Design review of a nanobody against a Bacteroidota rhodanese domain-containing protein

A strand serine, hydrogen-bonded backbone to backbone with the starting nanobody's CDR3, is the most distinctive residue of this site. The target is a rhodanese domain-containing protein from Bacteroidota, and the sequence may cover just one domain of it.

Target sequence: MKELFYNNGFISGKIRSFTCGEVLNLCKAGVVLVDIREDYMNTHKAFDLPNVVSLPKSKIEQAIIPLDKKGYYILADASGLHTAPILNILSQMGYENIGGLSGGLVEWEREQMPVIVNPKEKLSGSCMCQIKYRDA

Starting nanobody: EVQLVESGGGLVQPGGSLRLSCAASGFTVSNYIMSWVRQAPGKGLEWVSYILASTDTTNYADSVKGRFTISRDNSKNTLYLQMNSLRAEDTASYYCARLAKYPGETIVWGQGTLVTVSS

Structures and outcomes alike are computed, not measured, with each effect drawn from a comparison of predicted interfaces. Numbering is sequential along each chain. Substituted residues always belong to the binder, and the residues they touch to the target. Each candidate is made from and compared with the working design, the best so far, which at first is the starting nanobody.

1. Leu52 to Met in CDR2 comes with Leu99 to Thr, Tyr102 to Leu and Gly104 to Ala in CDR3. Leu52 lies against target Gly30 and Asn51, Leu99 against Val53 and Pro66, and Tyr102 against Ala46, Ile116 and Pro119, while Gly104 makes a backbone hydrogen bond to Asp39. Predicted affinity decreases sharply. No reliable pose emerges, so the new contacts are unknown, but the smaller side chains at 99 and 102 may cover less nonpolar surface.

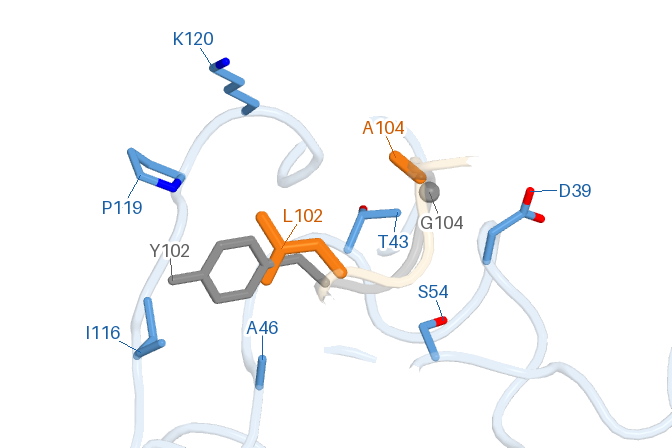
Tyr102 to Leu and Gly104 to Ala near target Asp39, Ala46 and Pro119, with old side chains gray, new ones orange and target residues blue. Only one of the repeated predictions is pictured each time, with dashes for its possible hydrogen bonds; the discussion ignores those that don't recur across predictions.

2. Ala100 to Leu and Gly104 to Asp alter two residues whose backbones hydrogen-bond to target Ser54 and Asp39, respectively. The candidate scores far below the working design and cannot be placed with confidence. Leucine may crowd the backbone pairing, or the new carboxylate may repel Asp39.

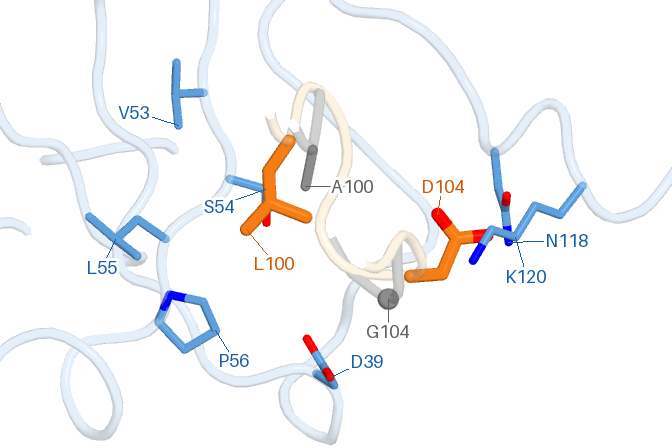
Gly104 to Asp and Ala100 to Leu, overlaid on the earlier pose near target Asp39 and Ser54.

3. This candidate combines Leu52 to Met, Ala100 to Gly, Lys101 to Thr and Tyr102 to Leu. Leu52 and Tyr102 supply packing, Ala100 pairs with target Ser54, and Lys101 only grazes target Val52 through Ser54. The predicted effect is strongly negative, and the pose is uncertain. Glycine could loosen the paired backbone just as the loop loses its aromatic ring.

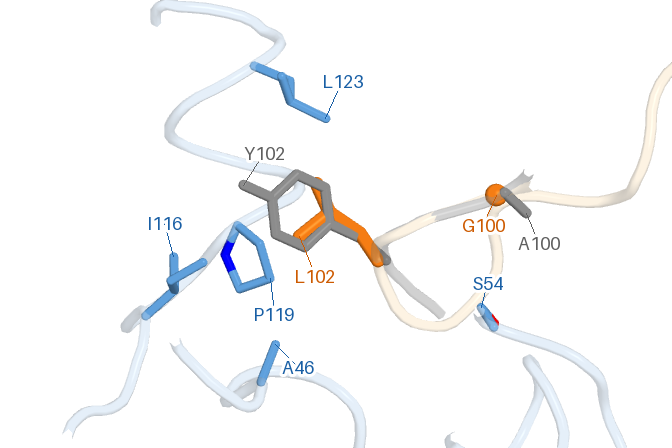
Tyr102 to Leu and Ala100 to Gly near target Ala46, Ser54 and Ile116.

4. Leu52 to Arg and Ser54 to Gly both fall in CDR2, where the leucine meets target Gly30 and Asn51 and the serine meets Pro50. Predicted affinity decreases greatly, leaving no dependable contacts to inspect. A long, charged arginine may be a poor substitute for leucine's compact packing, though its effect is not isolated.

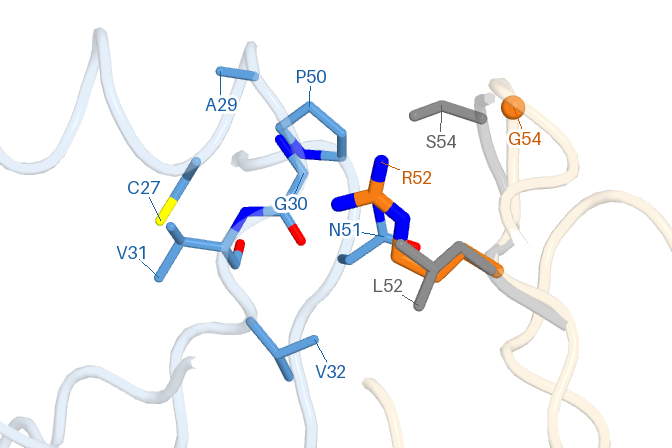
Leu52 to Arg and Ser54 to Gly, overlaid on the earlier pose near target Gly30, Pro50 and Asn51.

5. The substitutions are Ala53 to Tyr, Leu99 to Ser, Lys101 to His and Pro103 to Ser. Ala53 in CDR2 has a backbone hydrogen bond to target Asn51, Leu99 covers Val53 and Pro66, Lys101 skims the strand, and Pro103 rests on Thr43. The result scores far below the working design, with no settled pose. The two serines plausibly give up hydrophobic contact and loop rigidity.

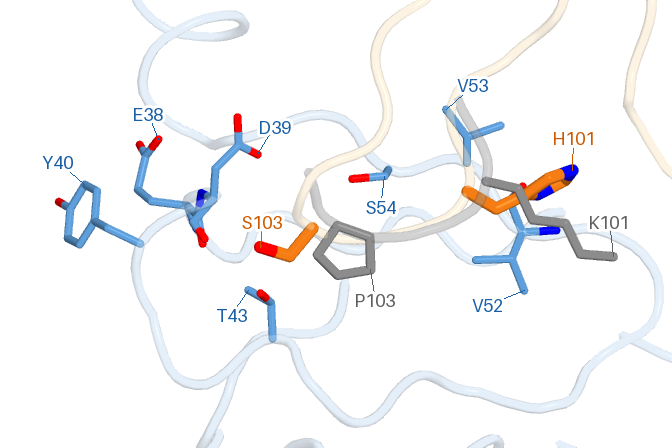
Pro103 to Ser and Lys101 to His, overlaid on the earlier pose near target Thr43 and Val52.

6. Leu52 to Ile joins Leu99 to Tyr, Ala100 to Leu and Gly104 to Ile. The original leucines pack around target Asn51 and Val53, and the two small residues bond to target Ser54 and Asp39. The predicted effect is negative and large. The new arrangement is unresolved, but three bulkier CDR3 side chains may prevent the close approach that backbone hydrogen bonds need.

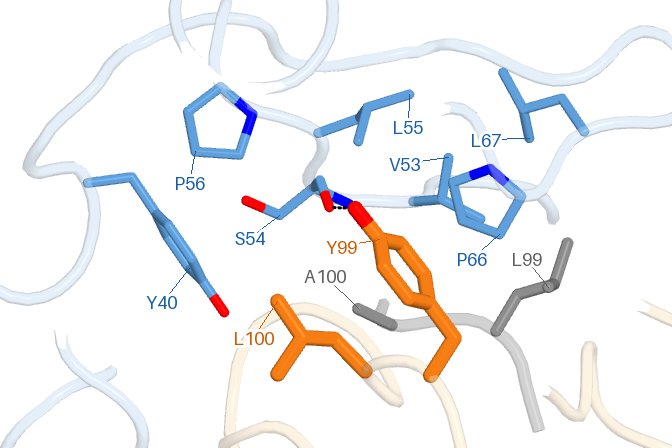
Leu99 to Tyr and Ala100 to Leu near target Val53, Ser54 and Pro66.

7. Tyr50 to Phe and Ala53 to Ser in CDR2 accompany Tyr102 to Trp and Ile107 to Gly in CDR3. Tyr50 brushes target Asp68, Gly71 and Tyr73, Ala53 bonds to Asn51, Tyr102 covers the Ala46 patch, and Ile107 leans on Pro66. Predicted affinity decreases steeply, and no trustworthy pose remains. Removing the side chain beside Pro66 is one possible cause, and enlarging the ring at 102 is another.

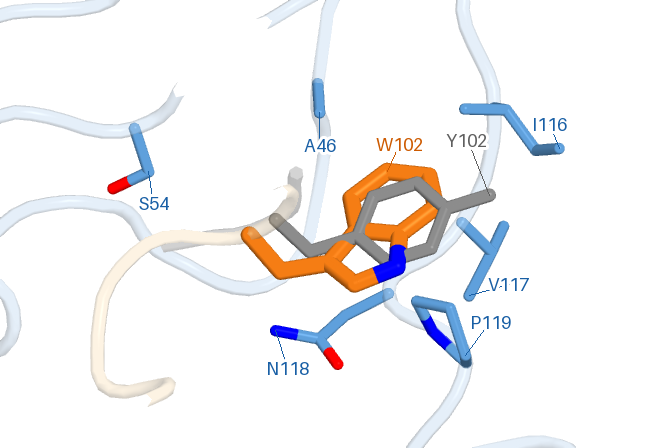
Tyr102 to Trp near target Ala46, Ile116 and Pro119.

8. Ile33 to Ala is paired with Lys101 to Tyr. Ile33 in CDR1 sits against target Val32 and Asn51, whereas Lys101 hardly reaches the target. This candidate scores far below the working design, and its placement is unclear. Alanine may leave a gap over Val32, or tyrosine may lack room beside the strand.

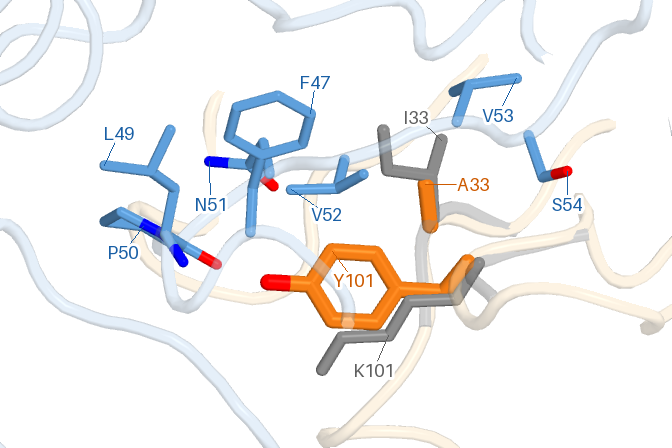
Lys101 to Tyr and Ile33 to Ala, overlaid on the earlier pose near target Asn51 and Val52.

9. Ile33 to Arg, Ser54 to Ile, Tyr102 to Leu and Ile107 to Asp span all three loops. The old residues' partners include target Val32, Pro50, Ile116 and Pro66, respectively. The predicted effect is heavily negative. Without a credible pose the reason is conjecture, but burying charges at 33 and 107 against nonpolar residues would be costly.

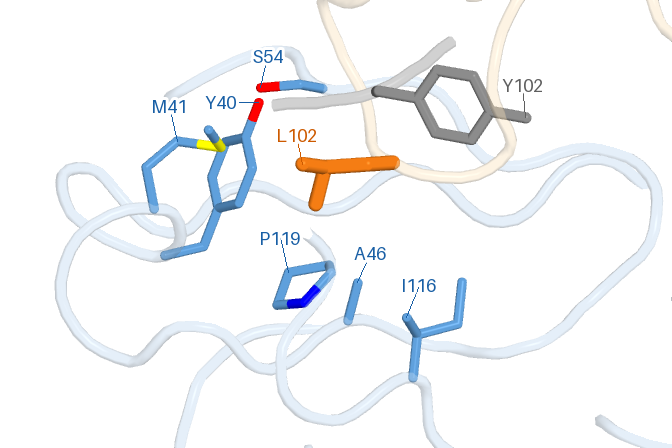
Tyr102 to Leu near target Ala46, Ile116 and Pro119.

10. Ser54 to Tyr changes the binder's contact with target Pro50, and Tyr102 to Asn changes its contact with Ala46, Ile116 and Pro119. Predicted affinity decreases by a wide margin, and the new contacts cannot be assigned. A short, polar asparagine seems ill suited to that hydrophobic patch, although the added CDR2 bulk may contribute.

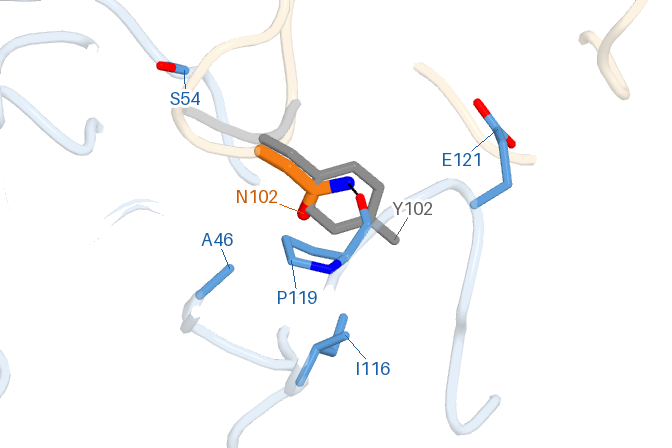
Tyr102 to Asn near target Ala46, Ile116 and Pro119.

11. This candidate carries Ile33 to Phe, Leu52 to Ile, Leu99 to Gly and Pro103 to His. Ile33 and Leu52 share target Asn51, Leu99 touches Val53 and Pro66, and Pro103 touches Thr43. It scores far below the working design and has no convincing pose. Glycine removes a packing side chain outright, and the replacements at 33 and 52, though hydrophobic, may fit less closely.

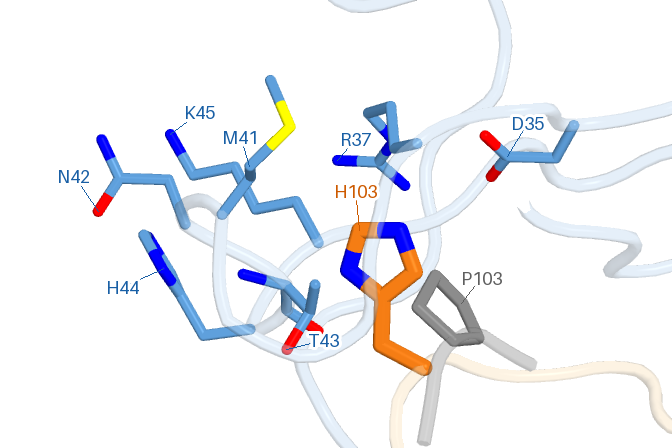
Pro103 to His, overlaid on the earlier pose near target Arg37 and Thr43.

12. Ser54 to Thr comes with Ala100 to Asn, Pro103 to Leu and Glu105 to Tyr. The first three positions meet target Pro50, Ser54 and Thr43, respectively, while Glu105 in CDR3 just reaches Lys120. The predicted effect is strongly negative, with the binding geometry undefined. The substitutions at 100 and 103 may distort the loop that presents the backbone hydrogen bonds.

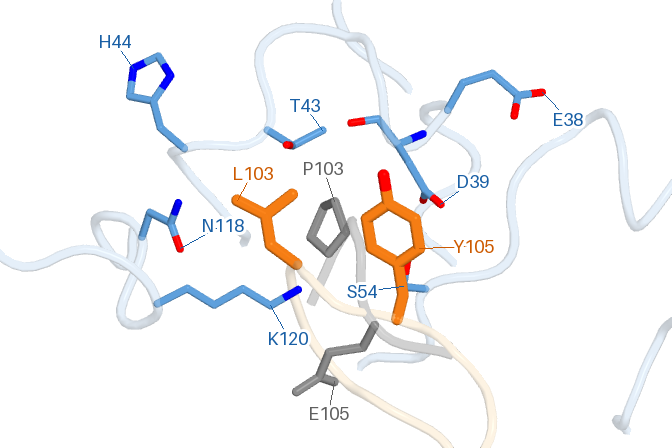
Pro103 to Leu and Glu105 to Tyr, overlaid on the earlier pose near target Thr43 and Lys120.

13. Tyr50 to Asp, Leu52 to Tyr and Asn59 to Asp in CDR2 join Leu99 to Phe. Tyr50 lightly touches the target's Asp68 region, Asn59 has no steady partner, and the leucines pack around Asn51 and Val53. Predicted affinity decreases sharply, and the pose is unreliable. Added negative charge near Asp68 could be unfavorable, as could rigid rings in spaces that fit leucine.

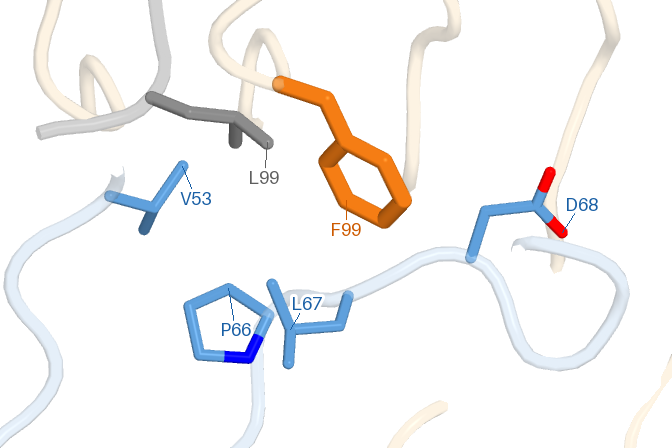
Leu99 to Phe near target Val53 and Pro66.

14. Thr58 to Ala in CDR2 is paired with Glu105 to Gln. Thr58 has no consistent target contact, and Glu105 grazes Lys120. Predicted affinity increases, and this candidate becomes the working design. Ala58 also lacks a steady partner, while Gln105 brushes target Glu121 and Leu123. The pose shifts, and binder Ser54 loses its packing against Pro50. Removing a negative charge near Glu121 may help, but such faint contacts do not establish a cause or single out either substitution.

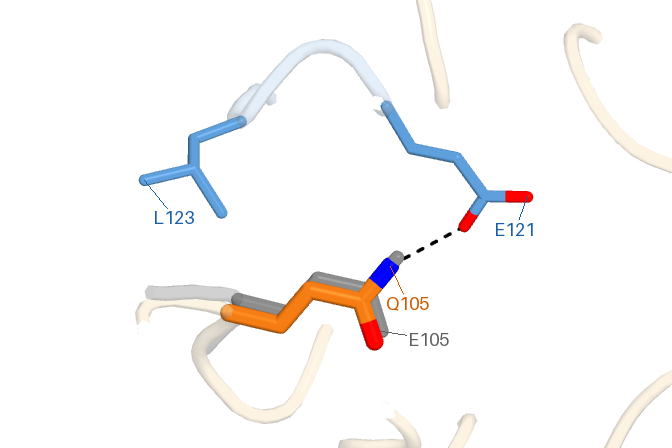
Glu105 to Gln near target Glu121 and Leu123, with the old binder overlaid on the new pose.

15. The substitutions are Ser30 to Asn in CDR1, Ser54 to Lys in CDR2, and Thr106 to Lys and Val108 to Asn in CDR3. Binder Ser54 now skims target Pro50 and Asn51, Val108 skims Ser126, and the other two have no stable contact. The candidate scores above the working design and replaces it. The pose moves again, with Lys54 lightly touching Pro50 and the other new residues making no steady contact. These contacts do not explain the gain, which may come indirectly from loop shape or charge.

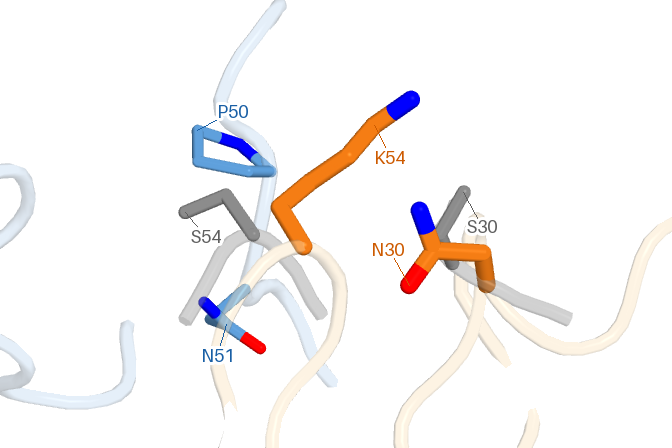
Ser54 to Lys and Ser30 to Asn, shown with target Pro50 and Asn51.

16. Tyr102 to Trp accompanies Gly104 to His. In the working design, Tyr102 rests on target Ala46 and Pro119, and Gly104 keeps its backbone bond to Asp39. The predicted effect is strongly negative, and no firm pose is found. Both replacements add bulk, suggesting that this part of CDR3 has little spare room or needs glycine's backbone freedom.

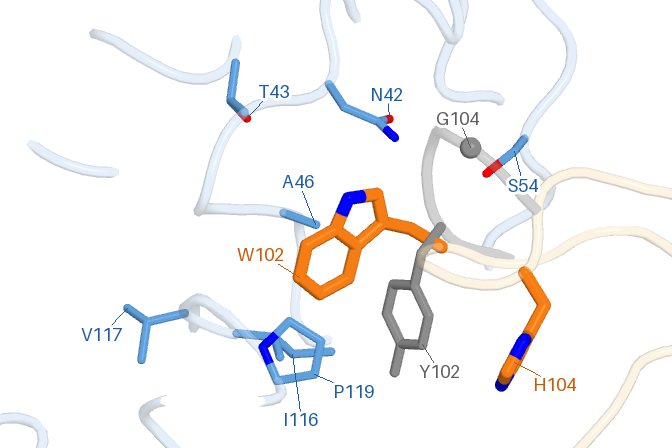
Tyr102 to Trp and Gly104 to His near target Thr43, Ala46 and Pro119.

17. Tyr32 to Trp joins Leu99 to Ser, Tyr102 to Thr and Gly104 to Val. Tyr32 in CDR1 lies against target Glu121, Leu99 against Val53 and Pro66, and Tyr102 against Ala46 and Pro119, while Gly104 bonds to Asp39. The candidate scores far below the working design, with its contacts undetermined. Small polar residues at 99 and 102 probably sacrifice packing, and branched valine may strain the loop.

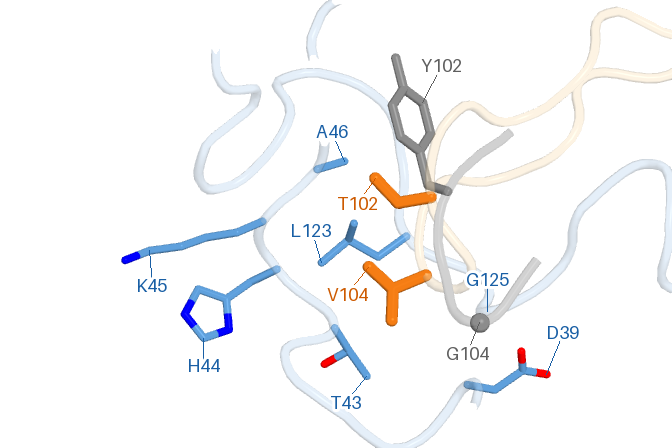
Tyr102 to Thr and Gly104 to Val near target Asp39, Thr43 and Ala46.

The best design overall is candidate 15, which carries Thr58 to Ala and Glu105 to Gln together with Ser30 to Asn, Ser54 to Lys, Thr106 to Lys and Val108 to Asn. It scores far above the starting nanobody, and its interface is predicted with moderate confidence.

Final nanobody: EVQLVESGGGLVQPGGSLRLSCAASGFTVNNYIMSWVRQAPGKGLEWVSYILAKTDTANYADSVKGRFTISRDNSKNTLYLQMNSLRAEDTASYYCARLAKYPGQKINWGQGTLVTVSS

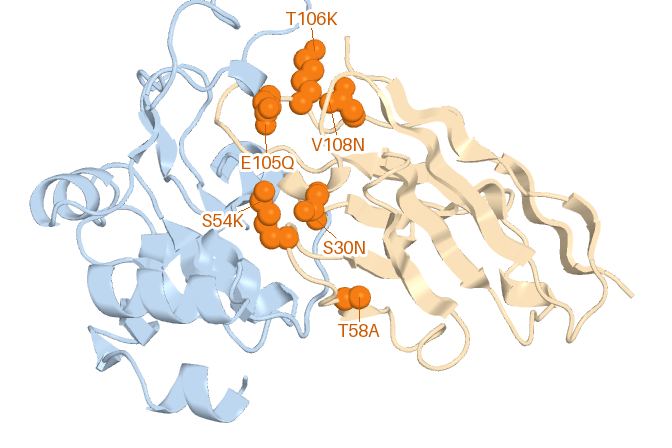
The final complex, with the target pale blue, the binder pale orange and side chains that differ from the start as orange spheres.

The predictions favor a binder that keeps aliphatic packing at the center of the site: Ile33 on target Val32 and Asn51, Leu52 on Gly30 and Asn51, Leu99 on Val53 and Pro66, and Ile107 on Pro66. They also favor keeping Tyr102 over target Ala46 and Pro119, and Pro103, which rests on Thr43 and now has a backbone hydrogen bond to Lys122. Small residues appear to suit the other backbone bonds, from Ala53, Ala100 and Gly104 to target Asn51, Ser54 and Asp39.

Around this core, the final model places framework Trp47 and CDR2 Tyr50 against target Asp68, with Tyr50 also hydrogen-bonded to Tyr73. Binder Tyr32 meets target Glu121, Lys101 meets Val52, and framework Asp62 forms a salt bridge with Lys70. Trp47 and Asp62 are never varied, so their roles rest on the model alone.

The predictions argue against charged or much smaller side chains at the hydrophobic positions, and against added bulk at 100 and 104. Even conservative replacements in the core appear only in candidates that score far lower, though substitutions always come in groups, so no single residue is shown to be essential. The predicted gains come from leaving the core intact and changing peripheral positions with little or no target contact, mostly to neutral polar or positively charged side chains.